Side-chain requirements at a basic site on a DUF1801 protein

A surface that mixes positive charge with exposed rings poses a double problem: a binder must accommodate flexible lysine and arginine side chains while covering nonpolar patches without stranding polar groups away from water. The site studied here, on a DUF1801 domain-containing protein from Algoriphagus, was of this kind, spread across strands and loops. The structures were models, and every effect on binding described below came from calculation rather than experiment.

Target sequence: MQFNSDVTDFLDSLNHPMREEIDYLRNLFLQSGLGLSENIKWNGPNFMHEGLDRFTMKIHPSTKIQLILHRGAKVLNHPKNRLVEDPTKLMSWKSNDRAVLTFNNKAEIIAQSPELIRICSDWIKASNEHVSR

Starting sequence of the 90-residue binder: SREERLIREAIRAVERMGDKAGKKDVIRIIMRIAKRYRVDEVLFDKIFDAVLDHFPEKFADYFFDMNNRLYIRYARYAKEAEEEEGGESQ

The two are predicted to dock like this:
């Protein structure tokens, strides 16, 4: 997957103090082999799997980066349990199909990258599996 | 604290509307507080998060739509407030 120039242009216009962290996450996702593509939605970098919205960065306020795991804006069948296992307790759950990971600096992102990719892989699988039901 | 007081004010304002409170009402309430008290972006975000966390079943499905609309309005307000501080020109 390649960087989308629309996302780069958006970020260039912001002069965001955590731009290195944002680009690290973009590269991590696009090189992950998970089949993710990027665009801008909801005033931030957004990542899709097979055209379906799955992960969105909330980059305001500019003192932290939050990655929101979700199944898009449309109302779907609500799962009875959380979509993925979170044994390290990295995720702040807003509902069974919506959770947030918070990063305060690049070192945190690097340290958590392997678990983040596992979580995102599981999220994609669970999101597809639940929809078929 | 100032943070706790403003969060409580926002939650009470939404509570007073009861079941009638929708997306537009939450946005209006938070923007009114932000303008009245000149809150910065960090405090603005904390107030927004606290309101949504207090009413999770009511607003869970609208989180992204509300988040996008509210931050766009805050950005417009913050730019206008900066221009007023710079004084009149022309």
């Amino acid at each position: 997957m390649q960087f989308n120039s629309d996302v780069t242009d958006f970020l260039d216009s912001l002069n965001h103090p955590m731009r290195e962290e944002i680009d690290y996450l973009r590269n991590l996702f696009l090189q992950s082999g998970l089949g993710l593509s990027e665009n801008i939605k909801w005033n931030g970098p957004n990542f899709m799997h097979e055209g379906l919205d799955r992960f969105t960065m909330k980059i305001h306020p500019s003192t932290k980066i939050q990655l929101i795991l979700h199944r898009g804006a449309k109302v779907l069948n609500h799962p009875k349990n959380r979509l993925v296992e979170d044994p390290t307790k990295l995720m702040s759950w807003k509902s069974n199909d919506r959770a947030v990971l918070t990063f305060n600096n690049k070192a945190e992102i690097i340290a958590q990258s392997p678990e983040l990719i596992r979580i995102c892989s599981d999220w994609i699988k669970a999101s597809n599996e639940h929809v078929s039901r | 604290s100032r943070e706790e007081r403003l969060i409580r004010e926002a939650i009470r304002a939404v509570e007073r509307m009861g079941d009638k409170a929708g997306k537009k009402d939450v946005i209006r309430i938070i923007m009114r507080i932000a303008k009245r008290y000149r809150v910065d972006e960090v405090l603005f975000d904390k107030i927004f998060d606290a309101v949504l966390d207090h009413f999770p079943e009511k607003f869970a499905d609208y989180f992204f739509d509300m988040n996008n609309r509210l931050y766009i309005r805050y950005a417009r307000y913050a730019k206008e407030a900066e221009e007023e501080e710079g004084g009149e020109s022309q």

The binder met the target with its third helix, which carried acidic residues, and its fourth, which carried several aromatic ones. Each design was compared with the parent sequence, meaning the best one found up to that point.

The first design was D45E+N68D. Binder D45 had formed salt bridges with target K58 and K64 and rested against P61, while binder N68 lay against target W42. The pair was predicted to be very harmful, and no reliable pose emerged. A longer acid or a new charge beside tryptophan could have been responsible.

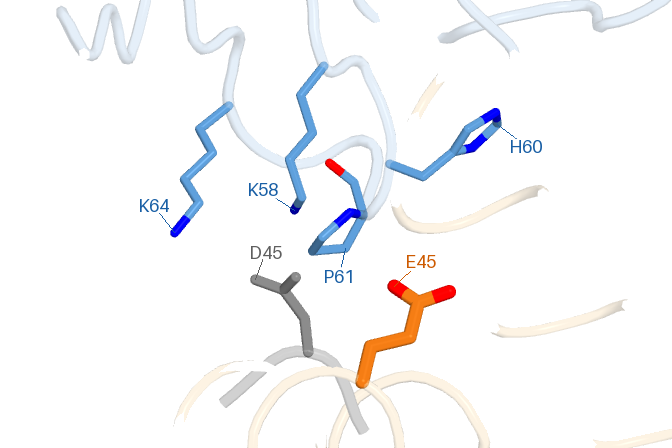
D45E, laid onto the parent pose near target K58, H60, P61 and K64, with the old side chain gray, the new one orange and the target residues blue. Throughout, dashed lines are the polar contacts of just the one model drawn; the discussion ignores those that don't recur across predictions.

Y71W replaced a fourth-helix tyrosine that hydrogen-bonded to target K58 and packed against K58 and H60. It was predicted to be harmless but no improvement, and was not retained. Tryptophan contacted target N43 and H60, its broader ring perhaps offsetting the lost hydrogen bond.

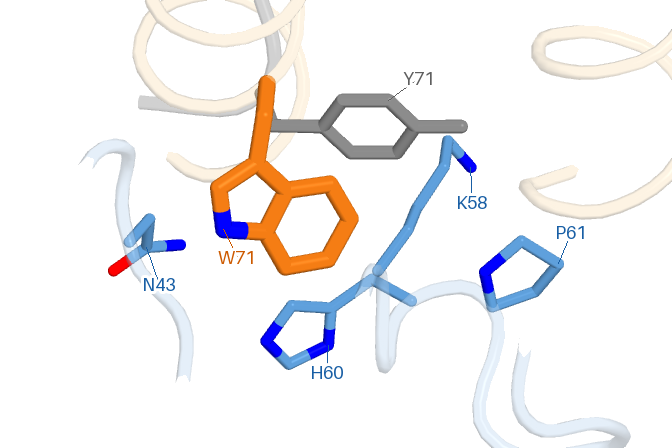
Y71W with target N43, K58, H60 and P61.

A60R altered a fourth-helix residue whose only contact was a backbone hydrogen bond to target R98. Expected affinity hardly moved, and the parent sequence stood. Arginine kept that bond and reached target H78, S95 and D97, forming a salt bridge with the last. The cost of ordering and desolvating a long side chain may have cancelled these gains.

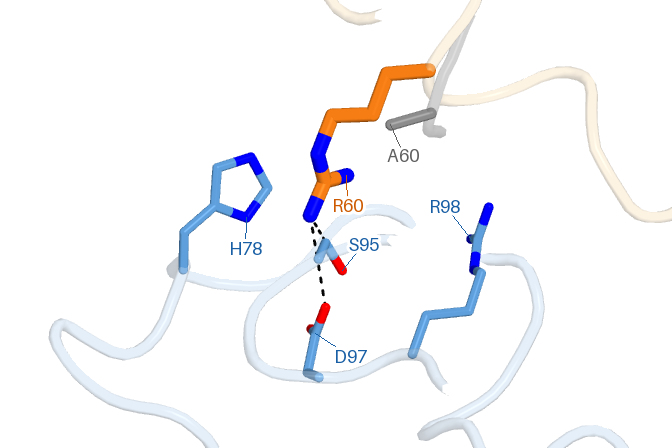
A60R with target H78, S95, D97 and R98.

In E41K+D45N, both changes fell on the third helix, where E41 lay against target P61 and D45 paired with the two lysines. A large reduction in affinity was expected, and the binder could not be placed with confidence. Removing two acids and adding a base plausibly disfavored approach to this positive surface.

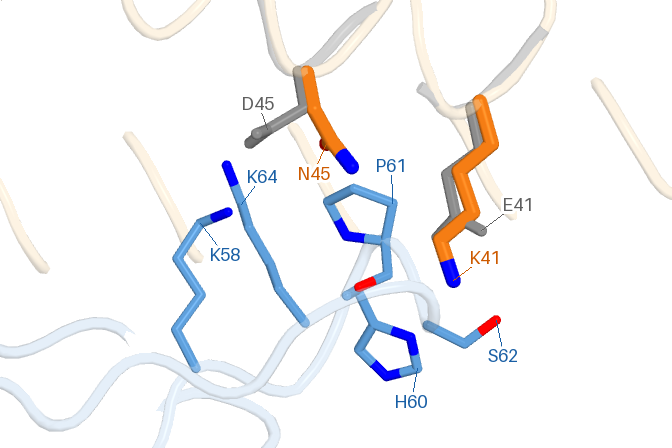
E41K+D45N, laid onto the parent pose near target K58, H60, P61, S62 and K64.

N68I changed only the asparagine beside target W42. It was predicted to be strongly harmful and gave no dependable pose. Although isoleucine can pack well against tryptophan, its branched shape may not have fitted here.

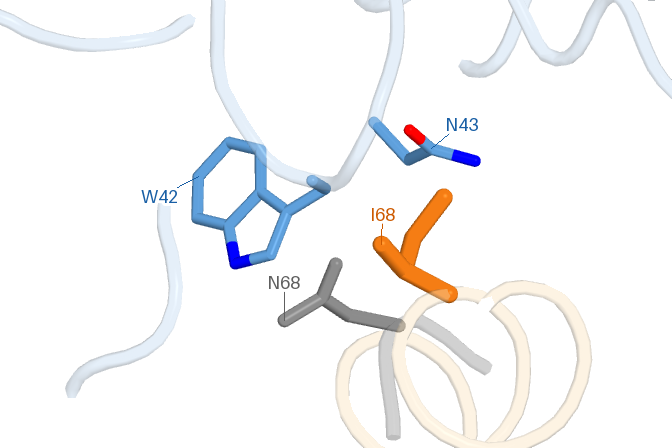
N68I, laid onto the parent pose near target W42 and N43.

D61L+N68I combined that change with one at a fourth-helix aspartate that only grazed target V75 and R98. This design was expected to reduce affinity, and its pose was also uncertain. Leucine therefore did not restore what the isoleucine had cost.

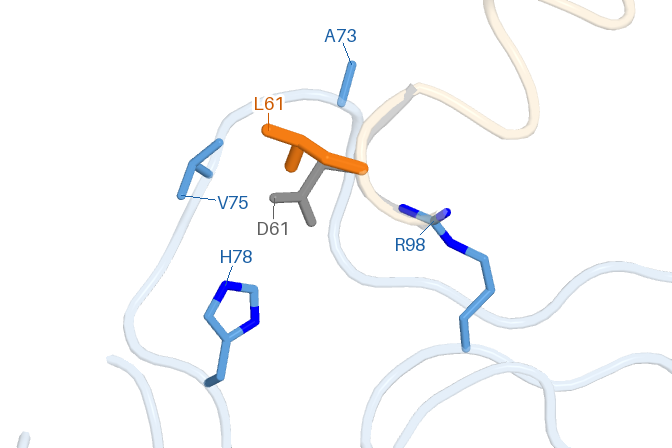
D61L, laid onto the parent pose near target A73, V75, H78 and R98.

D45I+D61E exchanged the lysine-binding aspartate for a hydrocarbon and lengthened the peripheral one near target V75 and R98. The prediction was of severe harm, with no credible binding geometry. Loss of the salt bridges was a likely cause, although the two changes were not separated.

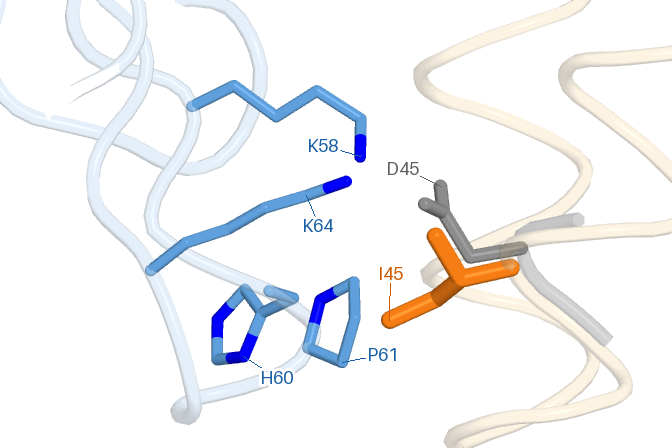
D45I, laid onto the parent pose near target K58, H60, P61 and K64.

D45A+N67F replaced two neighbors of target K58: its aspartate partner and a fourth-helix asparagine packed against it. Affinity was expected to fall sharply, and the model did not settle on a pose. The lysine may have been left among nonpolar groups with its charge uncompensated.

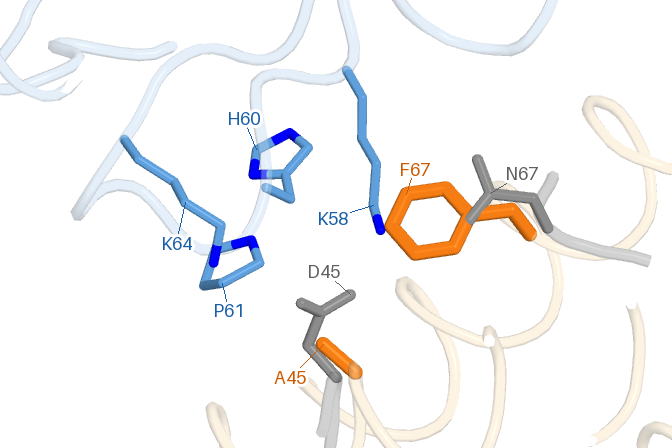
D45A+N67F with target K58, H60, P61 and K64.

A60R+Y71W brought together two earlier changes, at the alanine by target R98 and the tyrosine by target K58 and H60. The combination was expected to enhance affinity greatly and became the parent sequence. Binder R60 formed a salt bridge with target D97 and a hydrogen bond with H78, while binder W71 now lay on target H60 and P61. Since neither change had helped alone, contacts at the two ends of the patch may have supported a shared pose.

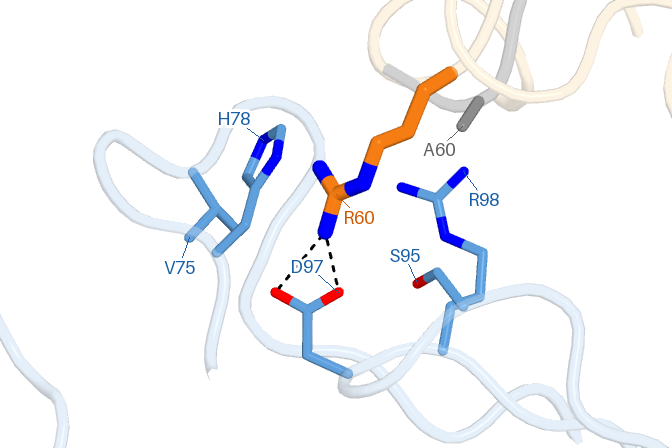
A60R in the A60R+Y71W design, with target V75, H78, S95, D97 and R98.

D49N+F63V involved a third-helix aspartate that paired with target K94 in the new parent sequence, and a fourth-helix phenylalanine that covered target I68. It was predicted to be highly harmful. Binder N49 made no stable contact, V63 touched target R98 instead of I68, and R60 lost its hydrogen bond to target H78. New contacts from binder N68 to target W42 and N43 apparently could not repay the lost charge pair and ring.

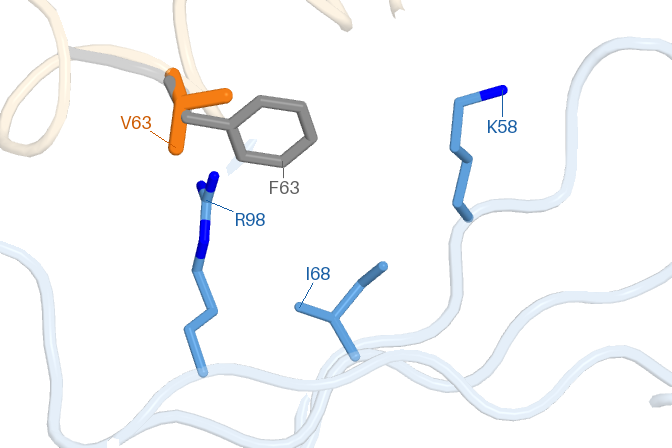
F63V with target K58, I68 and R98.

E41D+D61E shortened the acid against target P61 and lengthened the one now against target K74. Expected affinity dropped steeply, and no trustworthy pose remained. Charge was conserved, which suggested that side-chain length mattered at one or both positions.

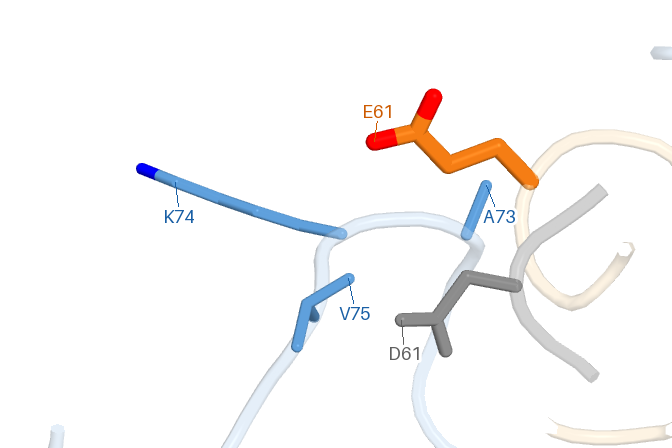
D61E with target A73, K74 and V75.

L52E changed a third-helix leucine with no persistent target contact. The design was predicted to be harmful. Yet glutamate formed a salt bridge with target K94, and contacts with target S95 and W42 appeared elsewhere. These gains did not explain the result; the leucine may have supported the binder's own fold.

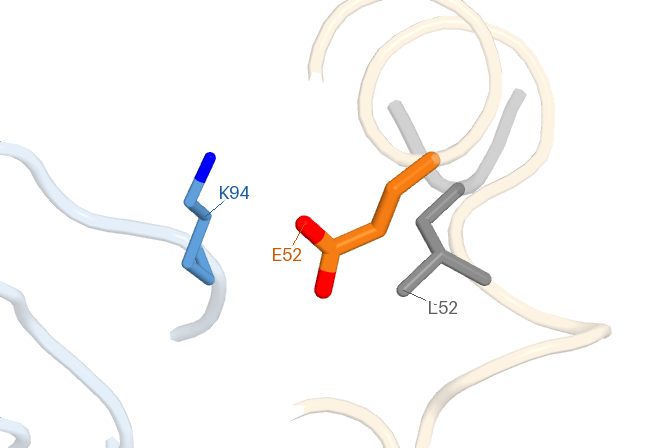
L52E with target K94.

F63Y added a hydroxyl to the ring covering target I68. It was predicted to be helpful and was carried forward. Tyrosine packed against the same isoleucine with no new hydrogen bond to the target, so the contacts left the gain unexplained.

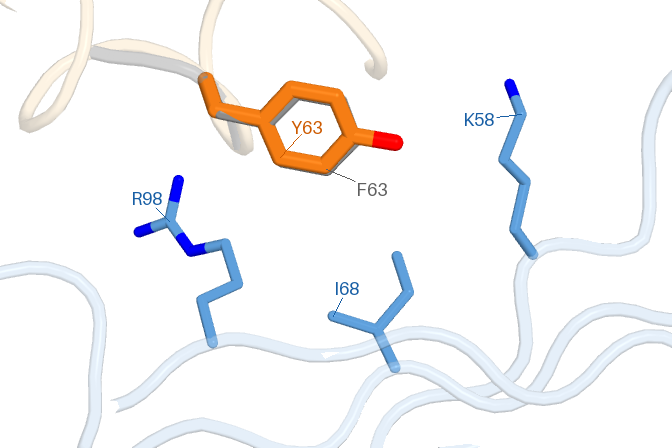
F63Y with target K58, I68 and R98.

F64Y made the same addition to the next ring, which sat among target W42, T56, I68, H70 and A73. Here affinity was expected to be greatly reduced. Tyrosine hydrogen-bonded to target H70 and touched R98 but lost T56 and A73, suggesting that the hydroxyl displaced the ring from a close-fitting pocket.

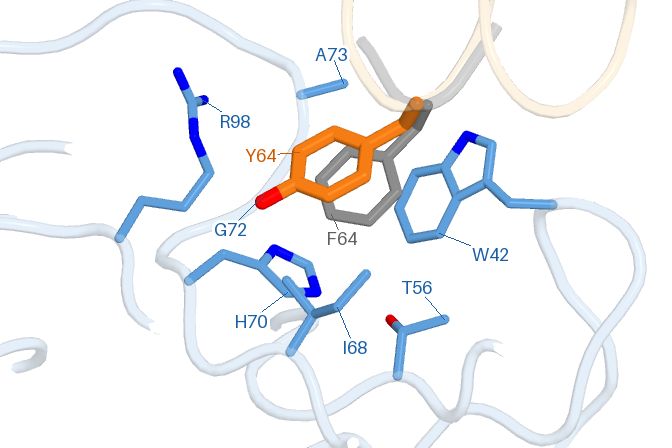
F64Y with target W42, T56, I68, H70, G72, A73 and R98.

N68G removed a side chain that by then only brushed target W42 and N43. The change was expected to enhance affinity and entered the parent sequence. Glycine itself made little contact, but binder F64 reached target R98 and binder I72 reached target N43, while binder D45 lost its salt bridge to target K64. Less bulk may have let the helix settle closer, consistent with the earlier result for isoleucine.

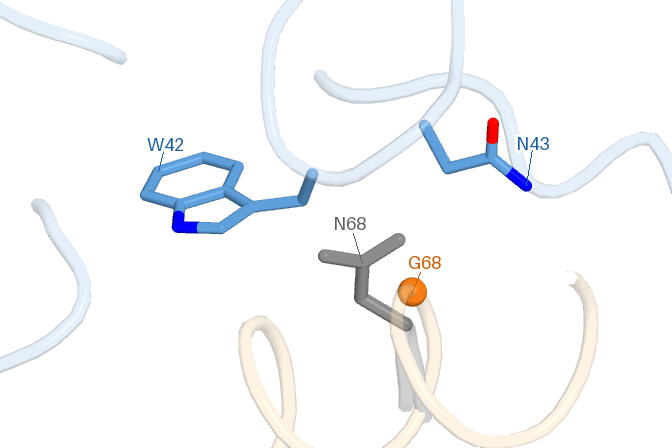
N68G with target W42 and N43.

V42I enlarged a third-helix valine in marginal contact with target P61 and T63. It was predicted to be harmless, without benefit, and was not kept. Isoleucine merely skimmed P61, so this position probably contributed little.

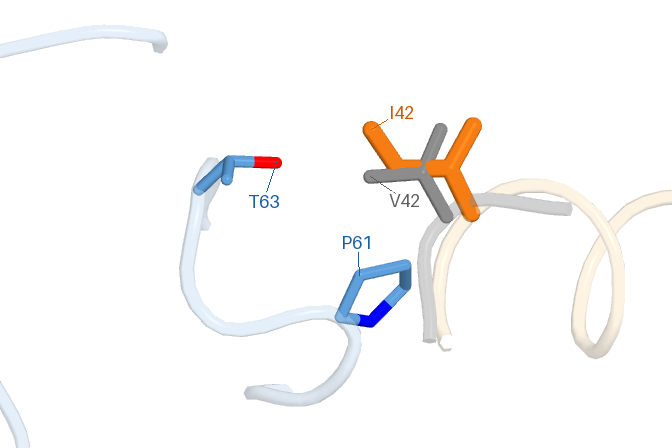
V42I with target P61 and T63.

W71Y restored tyrosine in place of the tryptophan lying on target H60 and P61. The reversion was predicted to be very harmful. Tyrosine hydrogen-bonded to target H60 and touched N43 but left P61, and hydrogen bonds were lost from binder E41 to target S62 and from binder R60 to target S95. The larger ring thus seemed to steady distant contacts once the other changes were present.

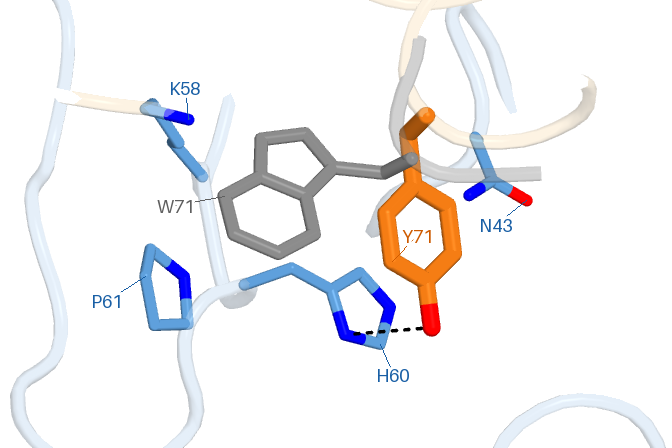
W71Y with target N43, K58, H60 and P61.

The best design overall was A60R+F63Y+N68G+Y71W, which had a confidently modelled interface and was expected to enhance affinity greatly over the starting binder.

Final sequence: SREERLIREAIRAVERMGDKAGKKDVIRIIMRIAKRYRVDEVLFDKIFDAVLDHFPEKFRDYYFDMNGRLWIRYARYAKEAEEEEGGESQ

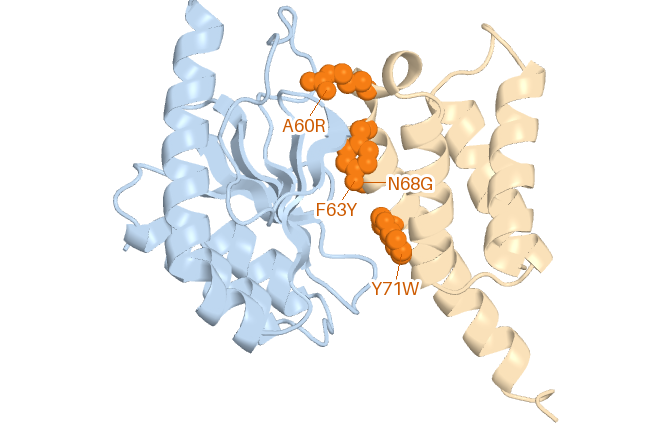
The final complex, with the target pale blue, the binder pale orange and the side chains that differ from the start as orange spheres.

The predictions favored an aromatic center on the fourth helix: F64 in the pocket formed by target W42, T56, I68, H70 and A73, Y63 over target I68, and W71 on target H60 and P61. That tryptophan was helpful in company with binder R60, which paired with target D97, and glycine was preferred at binder position 68. Around this center, the favored binder kept D45 and N67 at target K58, E41 at target S62, D53 at target K94, and D61 beside target K74. Every design that altered E41, D45, D49 or D61 was predicted to be harmful, although none altered one of them alone. The predictions also argued against a hydroxyl at binder position 64, a branched side chain at 68 and glutamate at 52; an added hydrogen bond or salt bridge did not by itself make a design better.